# Side chains at a minibinder interface

The target is a pyridoxamine 5'-phosphate oxidase N-terminal domain-containing protein from Nitrososphaerota.

Target sequence: MISLEKIKSEKYIVLETYRKNGEPVKTPVWFVINDDFVYVVTRSNTGKIKRLQNNPKVKFALCTIKGKVTGEWISGTVKILDGNQTKSTIEMRDKKYGFMAKIAKFLSKSKGELCAFSIKID

Starting binder sequence: SGAIAAVIAIIIGLIAAIARHVKKNPVEDDDKDDEDEDEKMPEEDRKEVDRQVAESMSTIFTLLEKLGKALKLLKKLIKEEANQ

Predicted structure:
């Protein structure tokens, strides 16, 4: 089984979400590992949130900054987090990515509210 | 100092570039999954939009990494000048 501890320090995963018709959509994202969960912070006005609201099944893999897959694909199930859990997740992301996360937050404000989801490995 | 001013100019340019790419990425998917075939975007166009979104995210990440390095260099240069 793939150990989340081995990937905890890596910077990028490619997240595969699915349209209603099953078509995969791949996007590179930042992530944080905590207690065997993968956490992602994003903006509410994004296609990935729409797709996850409809279909919480995902796959993800380590990738390069350019989005090139470098690890094995792992299947998971998403839970979109409430406000308190989102705040905690943002704190974890800020700790991992430092000042870059604060800049990304500022520059992406037009994409809606910050929100977060967790991924549990299937 | 001149080195500090040069690094600040680079930082400003990187912030502007990131802001431009964030705005350009308005094609973040707002589509209607499982639409009737008559309302579907052609597959080639949809795959191109998905590719552009992924490519834009990778570009934003690259610019953010460069910005992080520039900010660390600025901090170091300021500290060195204070230790003169």
């Amino acid at each position: 089984m793939i150990s989340l501890e081995k990937i905890k320090s890596e910077k990028y995963i490619v997240l595969e979400t699915y349209r209603k018709n099953g078509e995969p959509v791949k996007t590179p994202v930042w992530f944080v590992i905590n207690d065997d969960f993968v956490y992602v912070v994003t903006r509410s006005n994004t296609g990935k949130i729409k797709r996850l609201q409809n279909n919480p099944k995902v796959k993800f893999a380590l990738c390069t900054i350019k989005g090139k897959v470098t690890g094995e694909w792992i299947s998971g199930t998403v839970k979109i987090l409430d406000g308190n859990q989102t705040k905690s997740t943002i704190e974890m992301r800020d700790k991992k990515y430092g000042f870059m996360a604060k800049i990304a937050k500022f520059l992406s404000k037009s994409k809606g509210e910050l929100c977060a989801f967790s991924i549990k490995i299937d | 100092s001149g080195a500090i001013a040069a690094v600040i100019a680079i930082i400003i340019g990187l912030i502007a570039a990131i802001a431009r790419h964030v705005k350009k990425n308005p094609v973040e998917d707002d589509d209607k999954d499982d639409e009737d075939e008559d309302e579907k975007m052609p597959e080639e166009d949809r795959k191109e939009v998905d590719r552009q979104v992924a490519e834009s995210m990778s570009t934003i990440f690259t610019l953010l990494e460069k910005l992080g390095k520039a900010l660390k260099l600025l901090k170091k240069l300021i500290k060195e000048e204070a230790n003169q």

All structures and binding changes here come from a computational model's assessment of each variant, not from measurements.

## Helix 3 and the binder's loop

Would p.Leu67Arg in the binder disrupt binding to the target?

Prediction: Yes, severely. In the starting design, Leu67 on helix 3 rests against the target's Ile103. With arginine there, the model cannot place the binder reliably, probably because a charged group is a poor partner for this hydrocarbon surface. The starting design remains the parent sequence, the best so far and the basis for the next mutant.

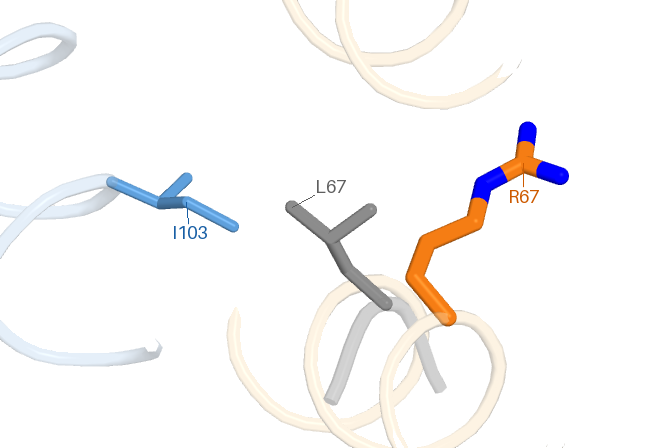
The p.Leu67Arg site, with the old side chain in gray, the new one in orange and target Ile103 in blue. In every panel, a dashed line is a polar contact in that particular model; the text counts only contacts that most of the models share.

How is the thermodynamic favourability of binding affected by p.Asp34Asn with p.Ser58Glu?

Prediction: It goes down. In the parent sequence, Asp34 touches target Lys20, while Ser58 hydrogen-bonds to the backbone of target Ile65 and Lys66. Glutamate may be too long for serine's place, but the mutant's placement is uncertain and neither mutation can be singled out. Both are dropped.

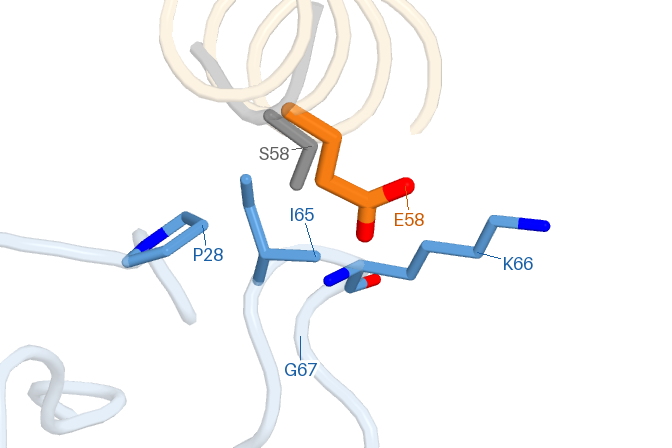
The p.Ser58Glu mutation beside target Pro28, Ile65, Lys66 and Gly67.

How's binding affected by p.Asp33Tyr plus p.Ala54Phe?

Prediction: Positively, by a large margin. The binder's small Ala54 only grazes target Lys26 and Pro28, whereas phenylalanine lies against both and reaches Val14, Thr27 and Gly67. In the binder's loop, Tyr33 replaces a salt bridge to target Arg19 with a hydrogen bond. Burying more surface under the phenyl ring is a plausible source of the gain, though the tyrosine may contribute. Both mutations carry forward.

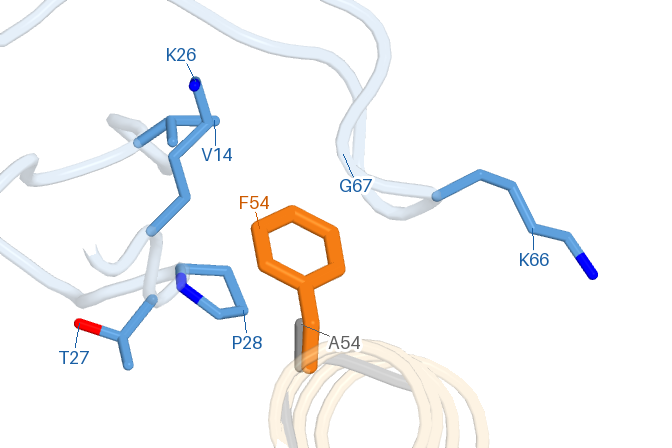
The p.Ala54Phe mutation among target Val14, Lys26, Thr27, Pro28 and Gly67.

Does combining p.Val27Tyr and p.Met57Lys improve, impair or maintain binding?

Prediction: It likely maintains it. Binder Tyr27 just brushes target Lys111, where valine had no consistent partner. Binder Met57 touches target Thr27 and Pro28; lysine keeps the Pro28 contact and hydrogen-bonds to its backbone, but sits near the target's positive Lys48. Elsewhere, binder Asp31 gains salt bridges to target Arg19 and Arg51. Gains and repulsion may cancel, and the parent sequence stays.

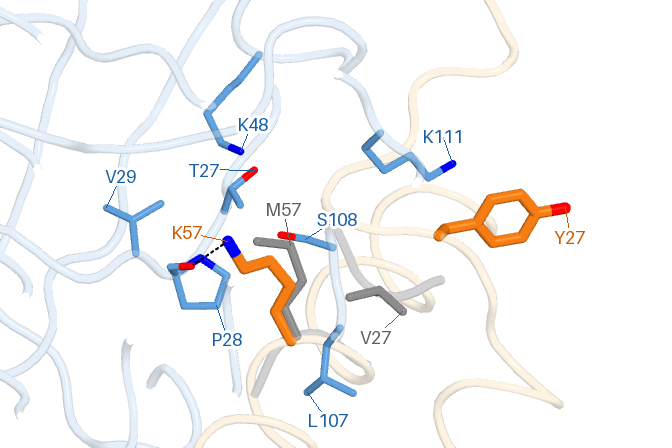
The p.Met57Lys and p.Val27Tyr mutations with target residues including Thr27, Pro28, Lys48 and Lys111.

## Along the face of helix 3

Is the p.Leu64Arg mutant a poorer binder than the parent sequence?

Prediction: Yes, a far poorer one. Binder Leu64 nestles against the target's Trp30, Met100 and Ile103, and the arginine mutant yields no dependable complex. Burying a charge among these hydrophobic residues would mean stripping away its water with little compensation, which probably explains the loss. Leucine stays.

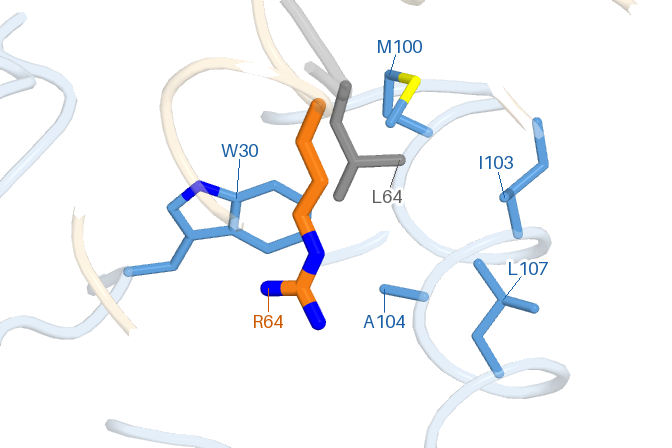
The p.Leu64Arg mutation facing target Trp30, Met100 and Ile103.

Would p.Glu35Ala together with p.Phe54Met disrupt binding?

Prediction: Yes, binding weakens. Alanine gives up the contact between binder Glu35 and target Lys50. Methionine reaches most of phenylalanine's partners but misses target Thr27. A flexible chain may cover this patch less well than a flat ring, although either mutation could be responsible. Neither is kept.

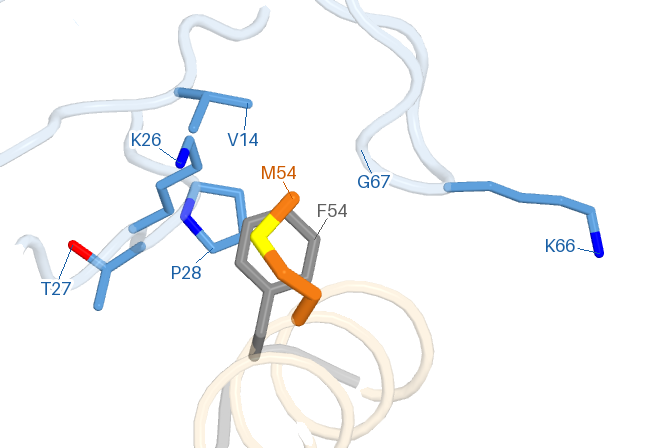
The p.Phe54Met mutation against target Val14, Lys26, Thr27, Pro28 and Gly67.

What does p.Leu71Glu do to the thermodynamic favourability of binding?

Prediction: It goes up. Both side chains lean on target Phe99, so the local contacts do not explain the gain. There are small shifts elsewhere: binder Ile15 picks up target Ile103, and binder Leu67 trades target Met100 for Phe99. Glu71 joins the parent sequence.

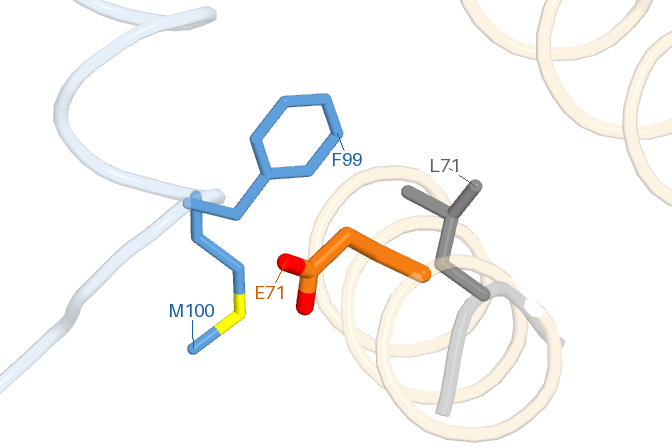
The p.Leu71Glu mutation near target Phe99 and Met100.

How's binding affected by p.Phe54Asp?

Prediction: Very negatively. The binder's ring spans target Val14, Lys26, Thr27, Pro28 and Gly67, while aspartate merely skims Lys26 and Pro28, as alanine did. This mutant isolates position 54 and suggests that a short, charged side chain cannot substitute for broad nonpolar coverage. Phenylalanine stays.

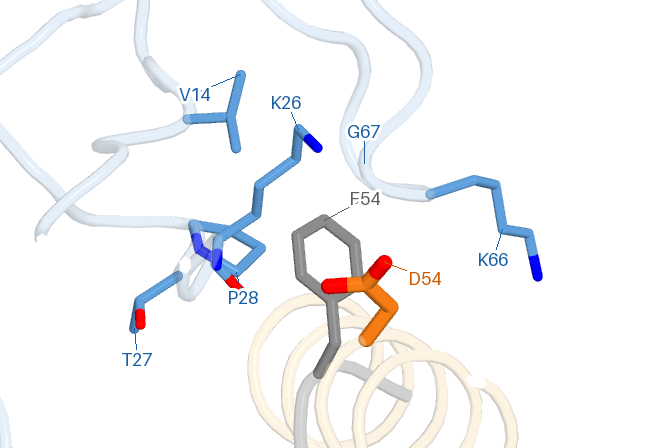
The p.Phe54Asp mutation with target Val14, Lys26, Thr27, Pro28 and Gly67.

Is p.Ser58Trp with p.Glu65Gln likely to improve, impair or maintain binding?

Prediction: It likely impairs it. Binder Trp58 touches a wide area, including target Tyr12, Pro28 and Cys63 through Gly67, but loses serine's hydrogen bond to the Ile65 backbone. Binder Gln65 still hydrogen-bonds to target Tyr12 but lacks glutamate's salt bridge to Lys11. The binder's Phe54 and Phe61 also lose touch with target Gly67 and Ile65, respectively, so tryptophan may be gaining contacts at its neighbours' expense. The pair is discarded.

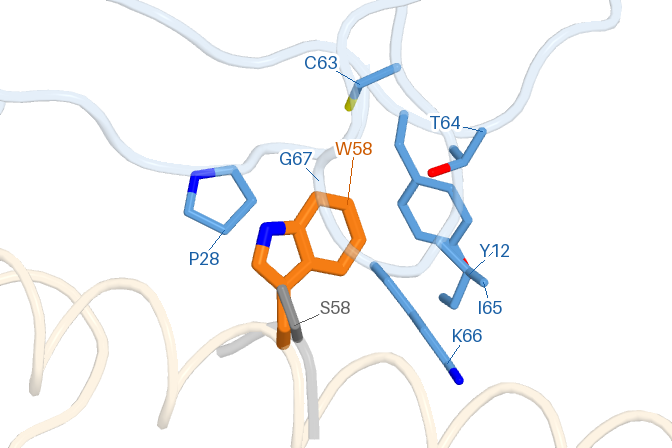
The p.Ser58Trp mutation beside target Tyr12, Pro28 and Cys63 through Gly67.

## The acidic loop and the helix 3 contacts

Is the p.Asp31Gly mutant a poorer binder than the parent sequence?

Prediction: No, it is about equivalent. Asp31 has no lasting target contact in this parent sequence, and glycine only brushes target Thr46, Gly47 and Lys50, so there seems little to lose. Binder Asp34 gains salt bridges to target Arg19 and Arg51 without a clear net benefit. The parent sequence is unchanged.

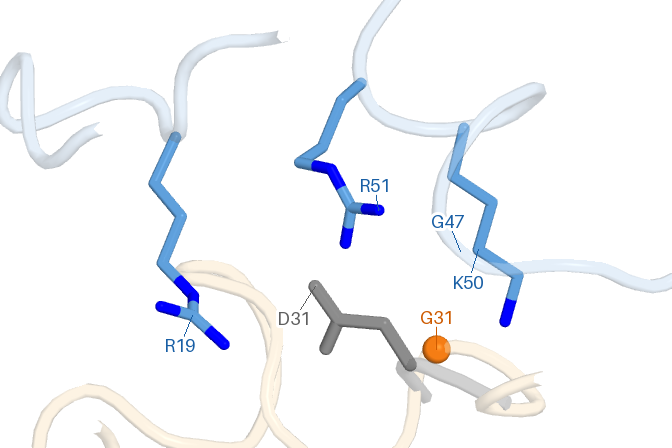
The p.Asp31Gly mutation near target Arg19, Gly47, Lys50 and Arg51.

Would the combination of p.Asp29His, p.Ser58Trp and p.Phe61Asp disrupt binding?

Prediction: Yes, severely. The model finds no convincing arrangement for this mutant. In the parent sequence, Asp29 has no regular partner, Ser58 bonds to the backbone of target Ile65, and Phe61 sits among target Tyr12, Pro28, Val29, Trp30 and Ile65. Putting a carboxylate into that hydrophobic cluster is a likely culprit, but its effect is not isolated. None of the mutations is kept.

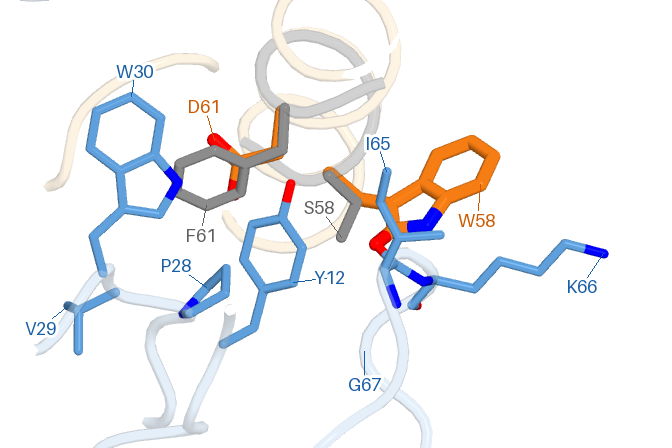
The p.Ser58Trp and p.Phe61Asp mutations with target Tyr12, Pro28, Trp30, Ile65 and Lys66.

How does the thermodynamic favourability of binding respond to p.Asp30Tyr, p.Asp31Gly and p.Asp38Val together?

Prediction: It goes up. Where binder Asp30 only grazes target Asn45 and Gly47, tyrosine settles against Ala104, Leu107 and Ser108 on a target helix. The binder's Gly31 and Tyr33 make backbone hydrogen bonds to target Lys111, and its Glu28 and Glu35 gain contact with target Gly47. Binder position 38 stays peripheral.

Glycine's flexibility may help the loop bring the new ring to a largely nonpolar surface, although p.Asp31Gly alone made little difference. The three mutations carry forward as a set.

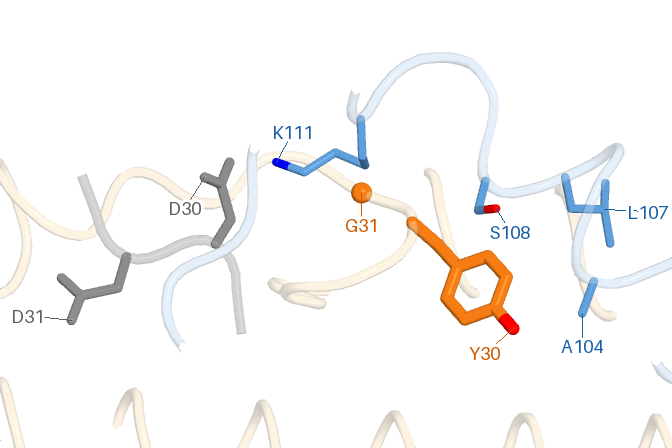
The p.Asp30Tyr and p.Asp31Gly mutations with target Ala104, Leu107, Ser108 and Lys111, the old binder overlaid on the new pose.

How's binding affected by p.Ile15Leu, p.Phe54Asn and p.Phe61Ile?

Prediction: Negatively, and strongly so. Binder Leu15 preserves the contact with target Ile103, but binder Asn54 exchanges the ring's broad coverage for a hydrogen bond to the backbone of target Lys26. Binder Ile61 falls short of target Val29 and Trp30, and binder Ser58 loses its hydrogen bond. Removing both rings probably costs more than a polar bond can repay. The parent sequence stands.

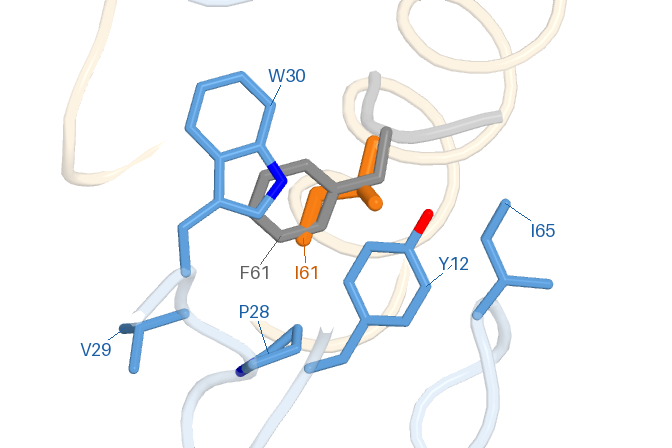
The p.Phe61Ile mutation among target Tyr12, Pro28, Val29, Trp30 and Ile65.

Does p.Glu71Tyr improve, impair or maintain binding?

Prediction: It likely maintains it. Tyrosine touches target Phe99, just as glutamate and leucine do. A negative charge therefore seems unnecessary here. The position may simply suit a side chain with a polar end, though the contacts cannot confirm that. Glu71 is retained.

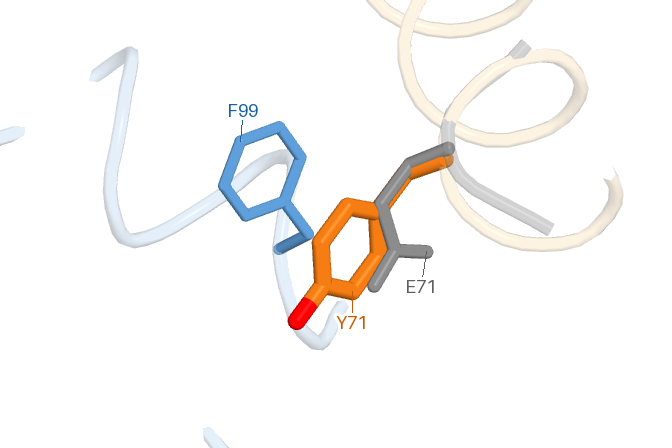
The p.Glu71Tyr mutation next to target Phe99.

## Around the target's Arg19

Is the mutant carrying p.Tyr33Ser and p.Phe61Ile a poorer binder than the parent sequence?

Prediction: Yes, it is poorer. Serine loses the hydrogen bonds that binder Tyr33 makes to target Arg19 and Lys111. Isoleucine keeps target Tyr12 and Pro28 but misses Val29, Trp30 and Ile65. The binder's loop also rearranges, with Tyr30 bonding to target Arg19 and Glu28 losing its salt bridge to target Arg51. Either smaller side chain could account for the decline, and neither is adopted.

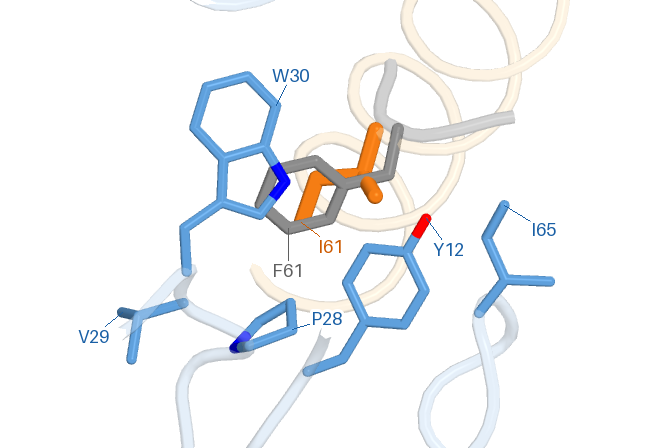
The p.Phe61Ile mutation facing target Tyr12, Pro28, Val29, Trp30 and Ile65.

Would p.Gly31Trp, p.Tyr33Gln and p.Glu35Asp together disrupt binding?

Prediction: Yes, binding weakens. Binder positions 31 and 33 lose their backbone hydrogen bonds to target Lys111, and neither new residue finds a firm partner. Binder Glu35 forms salt bridges with target Arg19 and Arg51, whereas the shorter aspartate pairs with Lys50. Binder Glu28 also lets go of target Gly47 and Lys48, suggesting that these polar contacts depend on the loop's overall shape. The mutant is set aside.

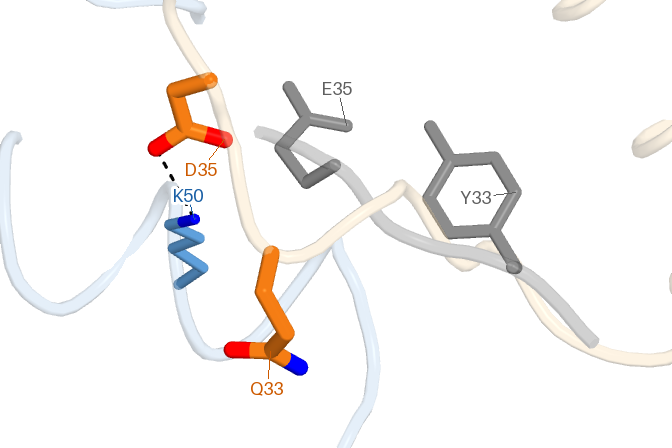
The p.Glu35Asp and p.Tyr33Gln mutations with target Lys50, the old binder overlaid on the new pose.

How is the thermodynamic favourability of binding affected by p.Arg46Asp plus p.Thr62Val?

Prediction: It goes down sharply. Binder Arg46 forms a salt bridge with target Glu23, despite lying near the target's positive Arg19. Aspartate instead puts a negative charge beside Glu23, and the binder's Glu28 and Asp29 lose salt bridges to target Arg51 and Lys48, respectively. Binder Val62 makes fuller contact with target Ile65 than threonine does, so the charge reversal looks the likelier cause, though it is not tested alone. Both mutations are dropped.

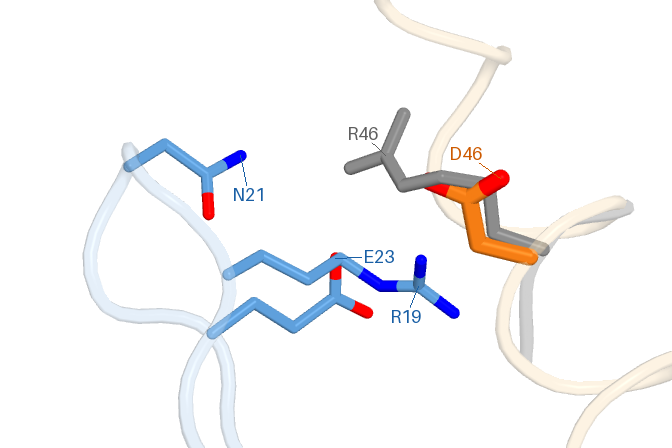
The p.Arg46Asp mutation near target Arg19, Asn21 and Glu23.

## The whole interface

The best design in the series carries p.Asp30Tyr, p.Asp31Gly, p.Asp33Tyr, p.Asp38Val, p.Ala54Phe and p.Leu71Glu. Its interface is modelled with confidence, and its predicted binding is far better than the starting design's.

Final binder sequence: SGAIAAVIAIIIGLIAAIARHVKKNPVEDYGKYDEDEVEKMPEEDRKEVDRQVFESMSTIFTLLEKLGKAEKLLKKLIKEEANQ

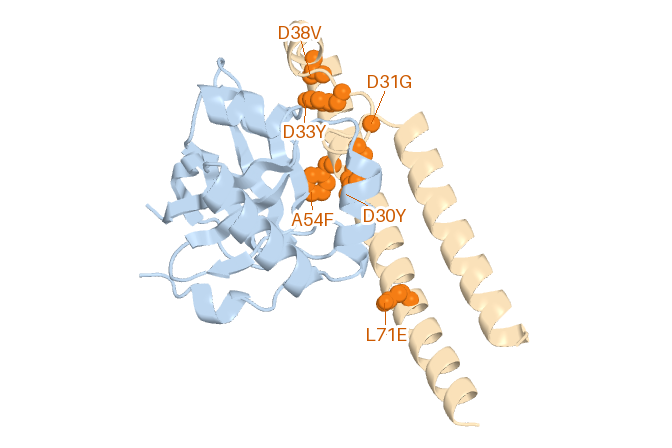
The final complex, with the target in pale blue, the binder in pale orange and side chains that differ from the start as orange spheres.

The predictions favor a hydrophobic face on binder helix 3. Phe54 covers the target patch around Val14 and Pro28, Phe61 reaches target Tyr12 and Trp30, and Leu64 and Leu67 meet the target helix bearing Ile103. Charged replacements at binder positions 54, 64 and 67 are each very costly, and every combination that removes Phe61 also fares worse. Binder position 71 is different, with glutamate preferred to leucine and tyrosine doing about as well as glutamate.

Around that face, the favored designs keep a small hydrogen-bonding Ser58 and complementary charges: binder Arg46 against target Glu23, binder Glu65 against target Lys11, and binder Glu28 and Glu35 toward the target's Arg19, Lys48 and Arg51. In the binder's loop, they combine Tyr30 against target Leu107 with Gly31 and Tyr33, whose backbones engage target Lys111. The evidence for these surrounding positions comes from combined mutations, so their individual roles are less certain.

The predictions argue against burying charge in the hydrophobic face, replacing its rings with smaller side chains, crowding binder position 58 or reversing the charge at binder position 46.